Single-residue changes in a helical minibinder against dihydroorotase from Christiangramia

Target, dihydroorotase from Christiangramia (the sequence may be one domain of it): MKTILSLLFGFFISISAHAQEIPEVVVGETLEIGEAQQYGYAQIKLPPSNFILKQVGMLNFNDLKGTQVVVSKIKPSGNDEKTVILKRKDGKKFFGKFPFIKASYPKALVSGELNKV
Starting binder, 82 residues: SPFDVIEYVIDNEMESEEPDDFKESVKKFIKENDLEGIYELVDYTVDVYKDVVGDDSDDEYYKRVLKEYKKFKKLVEKLLNQ

Folding the sequences together gives this model.
């Protein structure tokens, strides 16, 4: 009884403090587009679905994953959320047509839609 | 037709070079008679370029580009509501 209680007590001691890890983002920083959520990107704001279908013939989120992007501009909001303006690192346009897209930060980092590199 | 007005505006009143790919996309929607698709595209484009420009008065090129997109968006809104 005592030995089992000691193991359970040790098992339930959790780290009493977790530092909130919200990495800064700066203009000129390189990020990488990561996994979409179940129904696509929610924190990266893509063009309308019917436009994407006309350009590439299908909604294909795999082509975005792994794209390196550069933070061109940061627009702060009043609650620690920011809008980041992104360009492709290779100088090409998103879907061949858009030089810029935007995303919510840190929400896109937390969701895995954007990653630090 | 509303599409003739749209085609005239993109060919004659959007003089900045940045929208050239946008115009090509609009022409695809014209071929399909998709006025709502044109609206959705320019609405998205205005939303992005508002944040590209921000409050910085030194960004004269993108200010002109945004002004062209906003004017085009207003035209498409008017045509949708006639």
């Amino acid at each position: 009884m005592k030995t089992i209680l000691s193991l359970l007590f040790g098992f339930f001691i959790s780290i009493s403090a977790h530092a909130q890890e919200i990495p800064e983002v700066v203009v000129g920083e390189t990020l990488e587009i990561g996994e979409a959520q179940q129904y696509g990107y929610a924190q990266i704001k893509l063009p309308p679905s019917n436009f994407i279908l006309k350009q590439v013939g299908m909604l294909n989120f795999n082509d975005l994953k792994g794209t390196q992007v550069v933070v061109s501009k940061i627009k702060p909001s009043g609650n620690d959320e920011k809008t980041v303006i992104l360009k492709r690192k290779d100088g090409k346009k998103f879907f061949g047509k858009f030089p810029f897209i935007k995303a919510s930060y840190p929400k896109a980092l937390v969701s895995g839609e954007l990653n630090k590199v | 037709s509303p599409f003739d007005v749209i085609e005239y505006v993109i060919d004659n009143e959007m003089e900045s070079e940045e929208p050239d790919d946008f115009k090509e996309s609009v022409k695809k929607f014209i071929k399909e008679n998709d006025l709502e698709g044109i609206y959705e595209l320019v609405d998205y484009t205005v939303d992005v370029y508002k944040d590209v420009v921000g409050d910085d008065s030194d960004d004269e090129y993108y200010k002109r580009v945004l002004k062209e997109y906003k004017k085009f968006k207003k035209l498409v809104e008017k045509l949708l509501n006639q």

The structures and binding effects described here all come from computation; none has been measured.

1. Introducing p.Pro19Ala into the binder is predicted to raise its affinity for the target, by a clear margin. Residue 19 lies in the binder's helix 2, and neither the old proline nor the new alanine makes a steady contact with the target. The recorded difference is nearby: binder Asp21, already paired with target Lys93, also forms a salt bridge with target Lys97. Alanine suits a helix better than proline does, so the gain may come from a better-formed helix 2 rather than from any contact of residue 19 itself. The swap is carried forward, and the current lead now has Ala19.

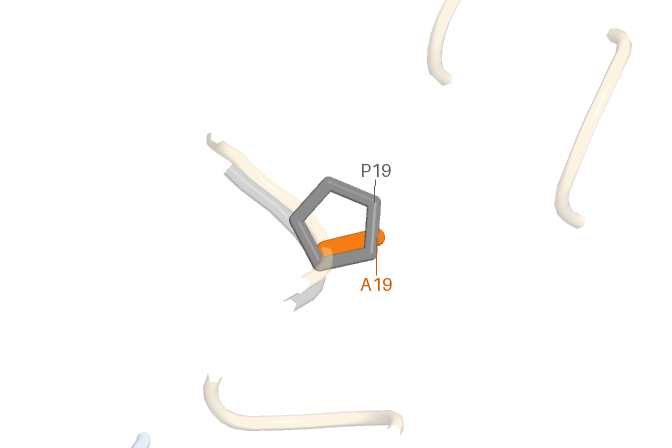
Close-up of p.Pro19Ala, with the old side chain in gray and the new one in orange; no target residue (blue in these close-ups) is near enough to be drawn. Throughout, dashed lines are the polar contacts of just the one model drawn; the description keeps to bonds found in a majority of the models.

2. Once p.Ser57Asp is made, the binder is expected to grip the target about as tightly as the current lead does. Residue 57 sits in a loop of the binder, at the margin of the interface. The serine makes only slight contact with target Lys73, and the aspartate makes no steady contact at all. An acid near a lysine might be expected to help, but here no salt bridge forms, which fits the lack of any predicted change. The swap is not kept, and Ser57 stays.

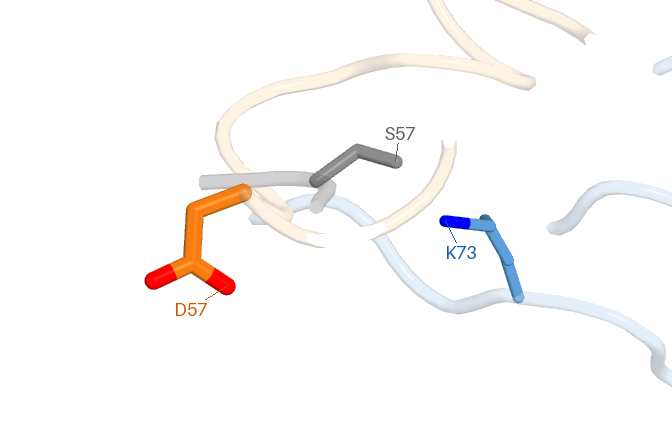
Close-up of p.Ser57Asp, with target Lys73 drawn.

3. For the binder in complex with the target, the p.Tyr49Phe variant is a predicted affinity-reducing change, plain in size. Tyr49 is on helix 3 of the binder and packs against target Phe100. The phenylalanine is still aromatic but lacks the hydroxyl, and in the model it rests on target Pro99 instead. The loss of the stacking partner Phe100 may account for the weaker prediction, though the contacts show no hydrogen bond that the hydroxyl was making. The current lead keeps Tyr49.

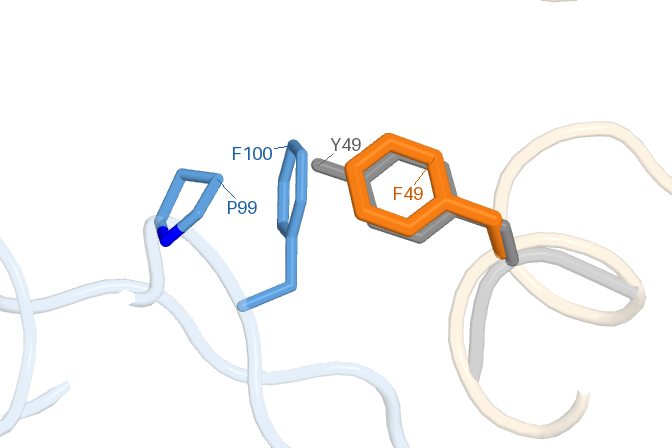
Close-up of p.Tyr49Phe, with target Pro99 and Phe100 drawn.

4. Think of p.Val52Pro as a predicted downgrade to binding, and a large one. Val52 is in helix 3, where its side chain packs on target Phe100 and its backbone hydrogen-bonds to target Lys73. Proline keeps the backbone bond but loses the packing on Phe100. The disturbance spreads: binder Val53 gives up its own backbone bond to Lys73, Leu41 no longer packs on target Phe98, and Lys28 loses its hydrogen bond to target Gln55. A few new contacts appear, including a backbone bond from Asp47 to target Lys102, but they do not make up for this. Proline fits poorly inside a helix, which probably explains why the losses reach so far. Val52 is retained.

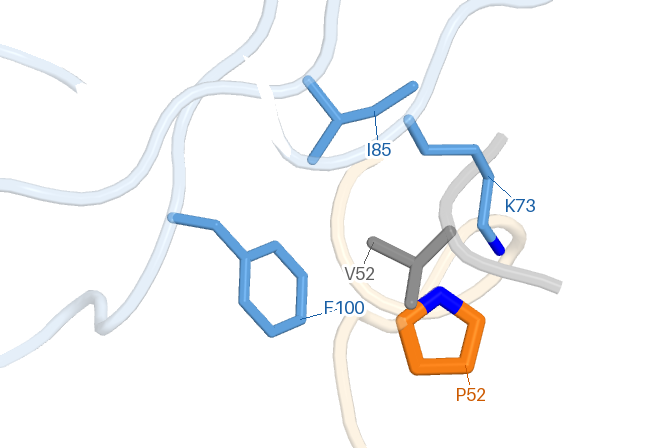
Close-up of p.Val52Pro, with target Lys73, Ile85 and Phe100 drawn.

5. Introducing p.Asp21Tyr into the binder is predicted to lower its affinity for the target, plainly though not drastically. In the current lead, Asp21 on helix 2 forms salt bridges with target Lys93 and Lys97 and also packs on Lys97. Tyrosine packs on both lysines but pairs with neither. Binder Asp47 gains a salt bridge with target Lys45, yet the prediction still falls. The likely reason is charge: an aromatic ring can cover a lysine but cannot neutralize it as an acid does. Asp21 remains.

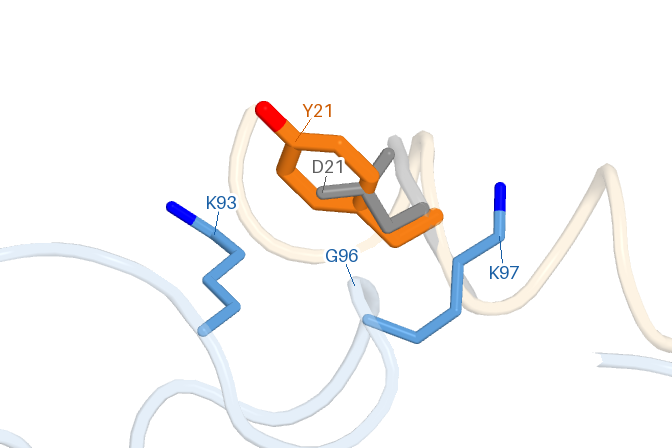
Close-up of p.Asp21Tyr, with target Lys93, Gly96 and Lys97 drawn.

6. Once p.Val53Ser is made, the binder is expected to hold the target about as firmly as the current lead does. Val53, on helix 3, meets the target through its backbone, which hydrogen-bonds to target Lys73. Serine keeps that bond. Elsewhere, binder Asp51 loses its salt bridge with target Lys75, while Asp47 adds a backbone bond to target Lys102. Because the main contact belongs to the backbone, a change of side chain here may matter little. The swap is not adopted.

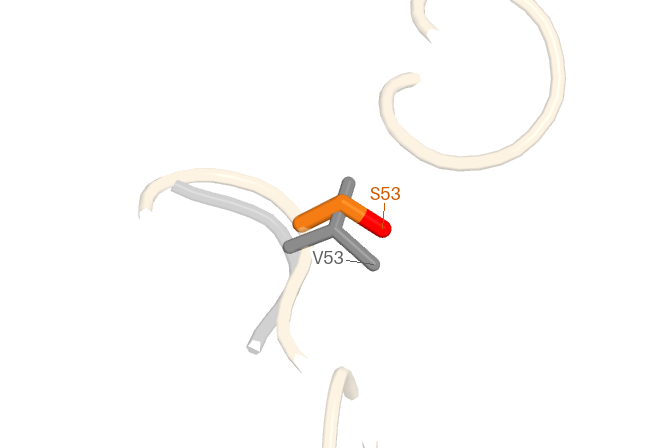
Close-up of p.Val53Ser; no target residue is near enough to be drawn.

7. For the binder in complex with the target, the p.Ser25Asn variant is a predicted affinity-reducing change of plain size. Ser25, on helix 2, packs on target Phe51. The larger asparagine keeps that contact, adds packing on target Lys97 and gains a hydrogen bond to target Gln55. On contacts alone this looks like an improvement, so the contacts do not explain the result. It is a useful caution that a longer list of contacts need not mean a better predicted binder. Ser25 stays in the current lead.

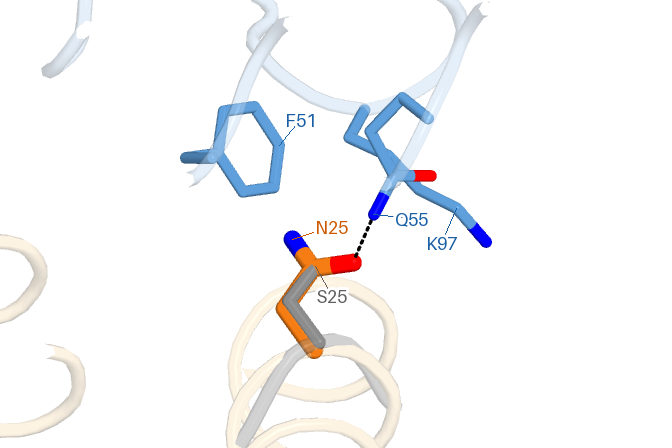
Close-up of p.Ser25Asn, with target Phe51, Gln55 and Lys97 drawn.

8. Think of p.Phe29Tyr as a neutral edit for predicted binding. Phe29 is on helix 2 and packs on target Asn50, Phe51 and Lys54. Tyrosine still packs on Lys54, but it replaces the other packing with hydrogen bonds to Asn50 and to the backbone of Phe51. Binder Glu32 also stops packing on Lys54, although its salt bridge there persists. Polar contacts gained and greasy contacts lost may roughly cancel. Phe29 is left in place.

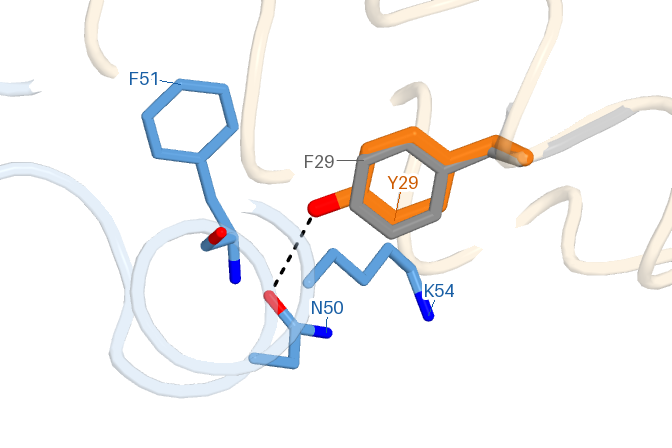
Close-up of p.Phe29Tyr, with target Asn50, Phe51 and Lys54 drawn.

9. Introducing p.Tyr44Met into the binder is predicted to lower its affinity for the target by a large amount. Tyr44, on helix 3, is among the best-connected residues of the binder: its side chain hydrogen-bonds to the backbone of target Lys45 and packs on Lys45, Leu46, Pro47, Pro48 and Phe98. Methionine still packs on Leu46, Pro47 and Phe98 and reaches Ile101, but it loses the hydrogen bond and the contacts with Lys45 and Pro48. Methionine has neither ring nor hydroxyl, so it probably cannot do both of tyrosine's jobs. The current lead retains Tyr44.

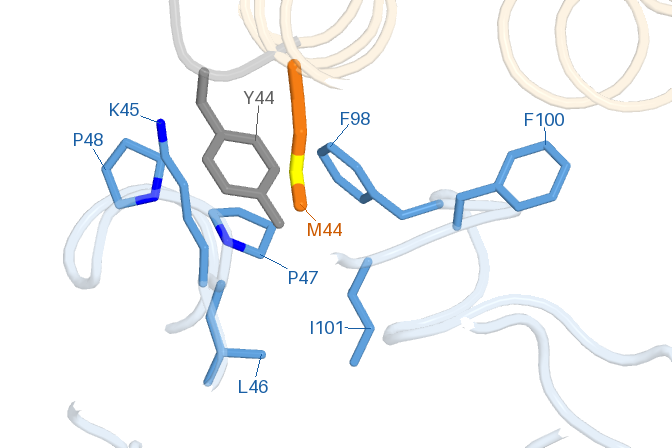
Close-up of p.Tyr44Met, with target Lys45, Leu46, Pro47, Pro48, Phe98, Phe100 and Ile101 drawn.

10. Once p.Glu32Gln is made, the binder is expected to grip the target more tightly than the current lead does, by a clear margin. Glu32, on helix 2, packs on target Lys54 and forms a salt bridge with it; the uncharged glutamine only grazes that lysine. Asp21 also loses its salt bridge with target Lys97. In exchange, binder Ser25 hydrogen-bonds to target Gln55 through both backbone and side chain, and Lys28 packs on Gln55 instead of hydrogen-bonding to it. The new bonds of Ser25 may offset the lost charge pairs, but the contacts at residue 32 itself do not explain the gain. The swap is carried forward, so the current lead now has Ala19 and Gln32.

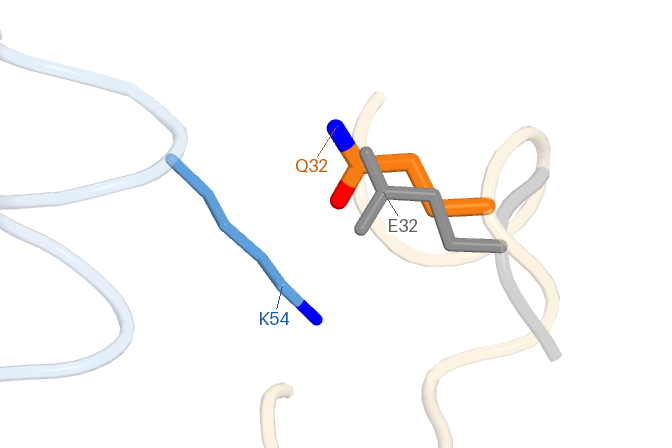
Close-up of p.Glu32Gln, with target Lys54 drawn.

11. For the binder in complex with the target, the p.Gly37His variant is a strongly affinity-reducing change by prediction. Gly37 is in helix 3, only just touching target Asn50. Histidine packs on Asn50 properly, but binder Asp34 loses its hydrogen bond to that same residue and Glu40 no longer packs on target Pro48. A bulky ring where there was no side chain probably crowds out these neighbors. Gly37 is kept.

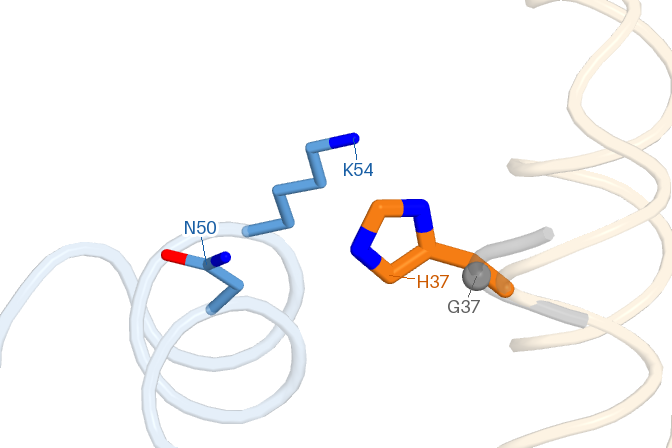
Close-up of p.Gly37His, with target Asn50 and Lys54 drawn.

12. Think of p.Asp51Met as a predicted downgrade to binding, again a large one. Asp51, on helix 3, forms salt bridges with target Lys75 and Lys102 and packs on Lys75 and Ile85. Methionine packs on Lys75, Thr83 and Ile85 but can pair with neither lysine. The hydrogen bonds from Ser25 to target Gln55 disappear too, while Asp21 regains its salt bridge with Lys97. Losing an acid between two lysines is the likeliest cause. The current lead is unchanged.

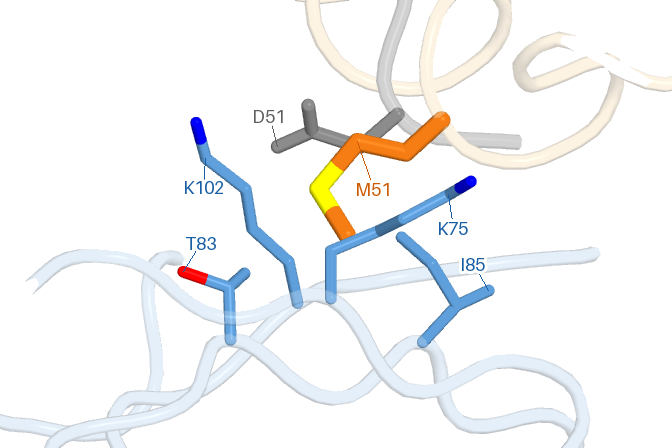
Close-up of p.Asp51Met, with target Lys75, Thr83, Ile85 and Lys102 drawn.

13. Introducing p.Phe29Trp into the binder is predicted to lower its affinity for the target, to a plain degree. In the current lead, Phe29 packs on target Phe51, Lys54 and Gln55. Tryptophan packs on Asn50, Phe51 and Lys54, and Gln32 gains a hydrogen bond to Lys54. However, Ser25 loses both hydrogen bonds to Gln55, and Lys28 no longer packs there. The larger ring may not fit without disturbing these neighbors. Phe29 stays.

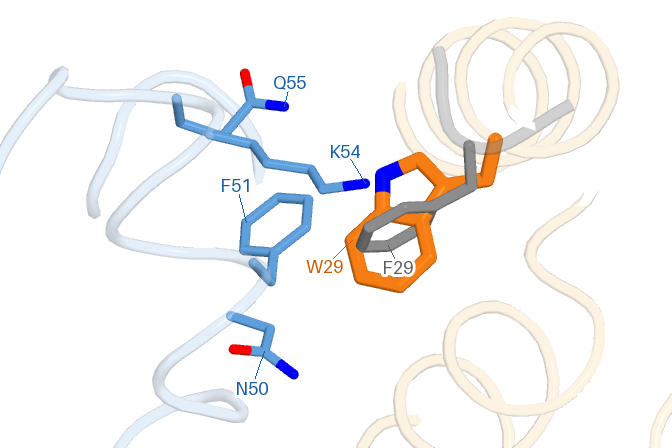
Close-up of p.Phe29Trp, with target Asn50, Phe51, Lys54 and Gln55 drawn.

14. Once p.Tyr49Phe is made, this time alongside Gln32, the binder is expected to grip the target far more loosely than the current lead does. Here the phenylalanine does keep its packing on target Phe100, so losing that contact cannot be the general reason this swap fails. Ser25 loses its hydrogen bonds to target Gln55, and Lys28 its packing there. What both tests of the swap share is the missing hydroxyl, which seems to matter although no contact shows how. Tyr49 is again retained.

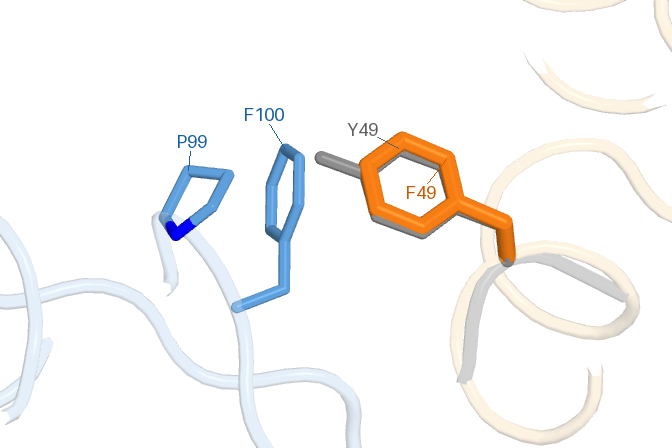
Close-up of p.Tyr49Phe in the newer lead, with target Pro99 and Phe100 drawn.

15. For the binder in complex with the target, the p.Glu24Asp variant is an affinity-neutral change by prediction. Glu24, on helix 2, forms a salt bridge with target Lys97, and the shorter aspartate forms it as well. Keeping the negative charge probably matters more here than the length of the side chain. Glu24 is left as it was.

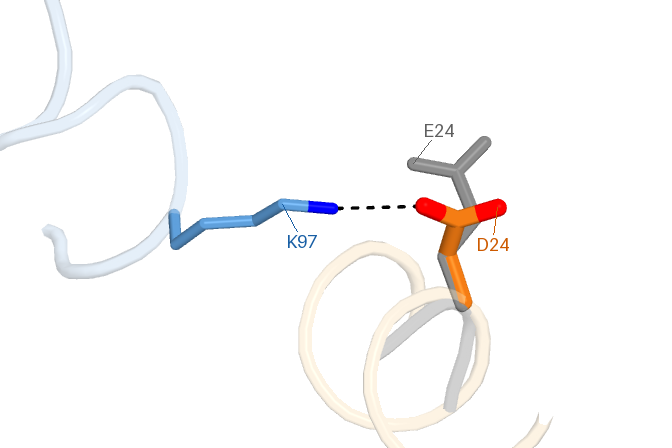
Close-up of p.Glu24Asp, with target Lys97 drawn.

16. Think of p.Phe29Met as a neutral edit for predicted binding. Methionine packs only on target Phe51, giving up Lys54 and Gln55. Ser25 adds packing on Phe51, while Asp34 loses its hydrogen bond to target Asn50. Methionine is still greasy and of moderate size, which may be enough at this position. The swap is not carried forward.

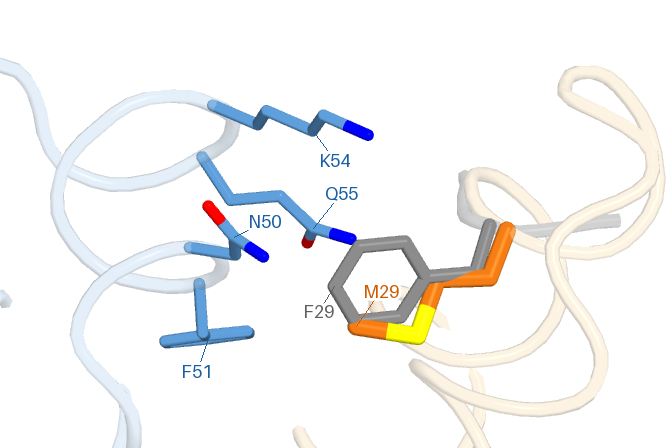
Close-up of p.Phe29Met, with target Asn50, Phe51, Lys54 and Gln55 drawn.

The best design overall combines p.Pro19Ala + p.Glu32Gln, and it is predicted to bind far better than the starting binder: SPFDVIEYVIDNEMESEEADDFKESVKKFIKQNDLEGIYELVDYTVDVYKDVVGDDSDDEYYKRVLKEYKKFKKLVEKLLNQ

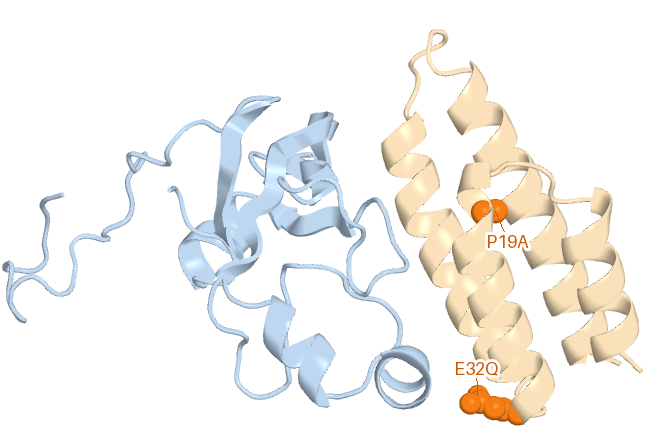
The whole final complex, with the target pale blue, the binder pale orange and the side chains that differ from the start shown as orange spheres.

What this target wants, as far as the predictions go, is a binder helix that combines aromatic rings with well-placed acids. Helix 3 carries most of the interface. Position 44 favors tyrosine, which packs along target residues 45 to 48 and Phe98 while bonding to the backbone of Lys45. Position 49 also favors tyrosine over phenylalanine, for reasons the contacts leave open. Position 51 favors an acid between Lys75 and Lys102, and position 52 a greasy residue that suits a helix and packs on Phe100. Position 53 tolerates serine, since its backbone makes the contact.

On helix 2, acids at positions 21 and 24 suit Lys93 and Lys97; at 24, either acid serves. Position 29 accepts phenylalanine, tyrosine or methionine, but tryptophan is disfavored. Position 25 favors small serine over asparagine. Position 32 favors glutamine over glutamate, so not every lysine on this target rewards an acid opposite it.

The predictions advise against proline within helix 3, bulk at position 37, and uncharged replacements for the acids at 21 and 51. They also favor judging a swap by its effect on neighboring residues, not only by the contacts it adds.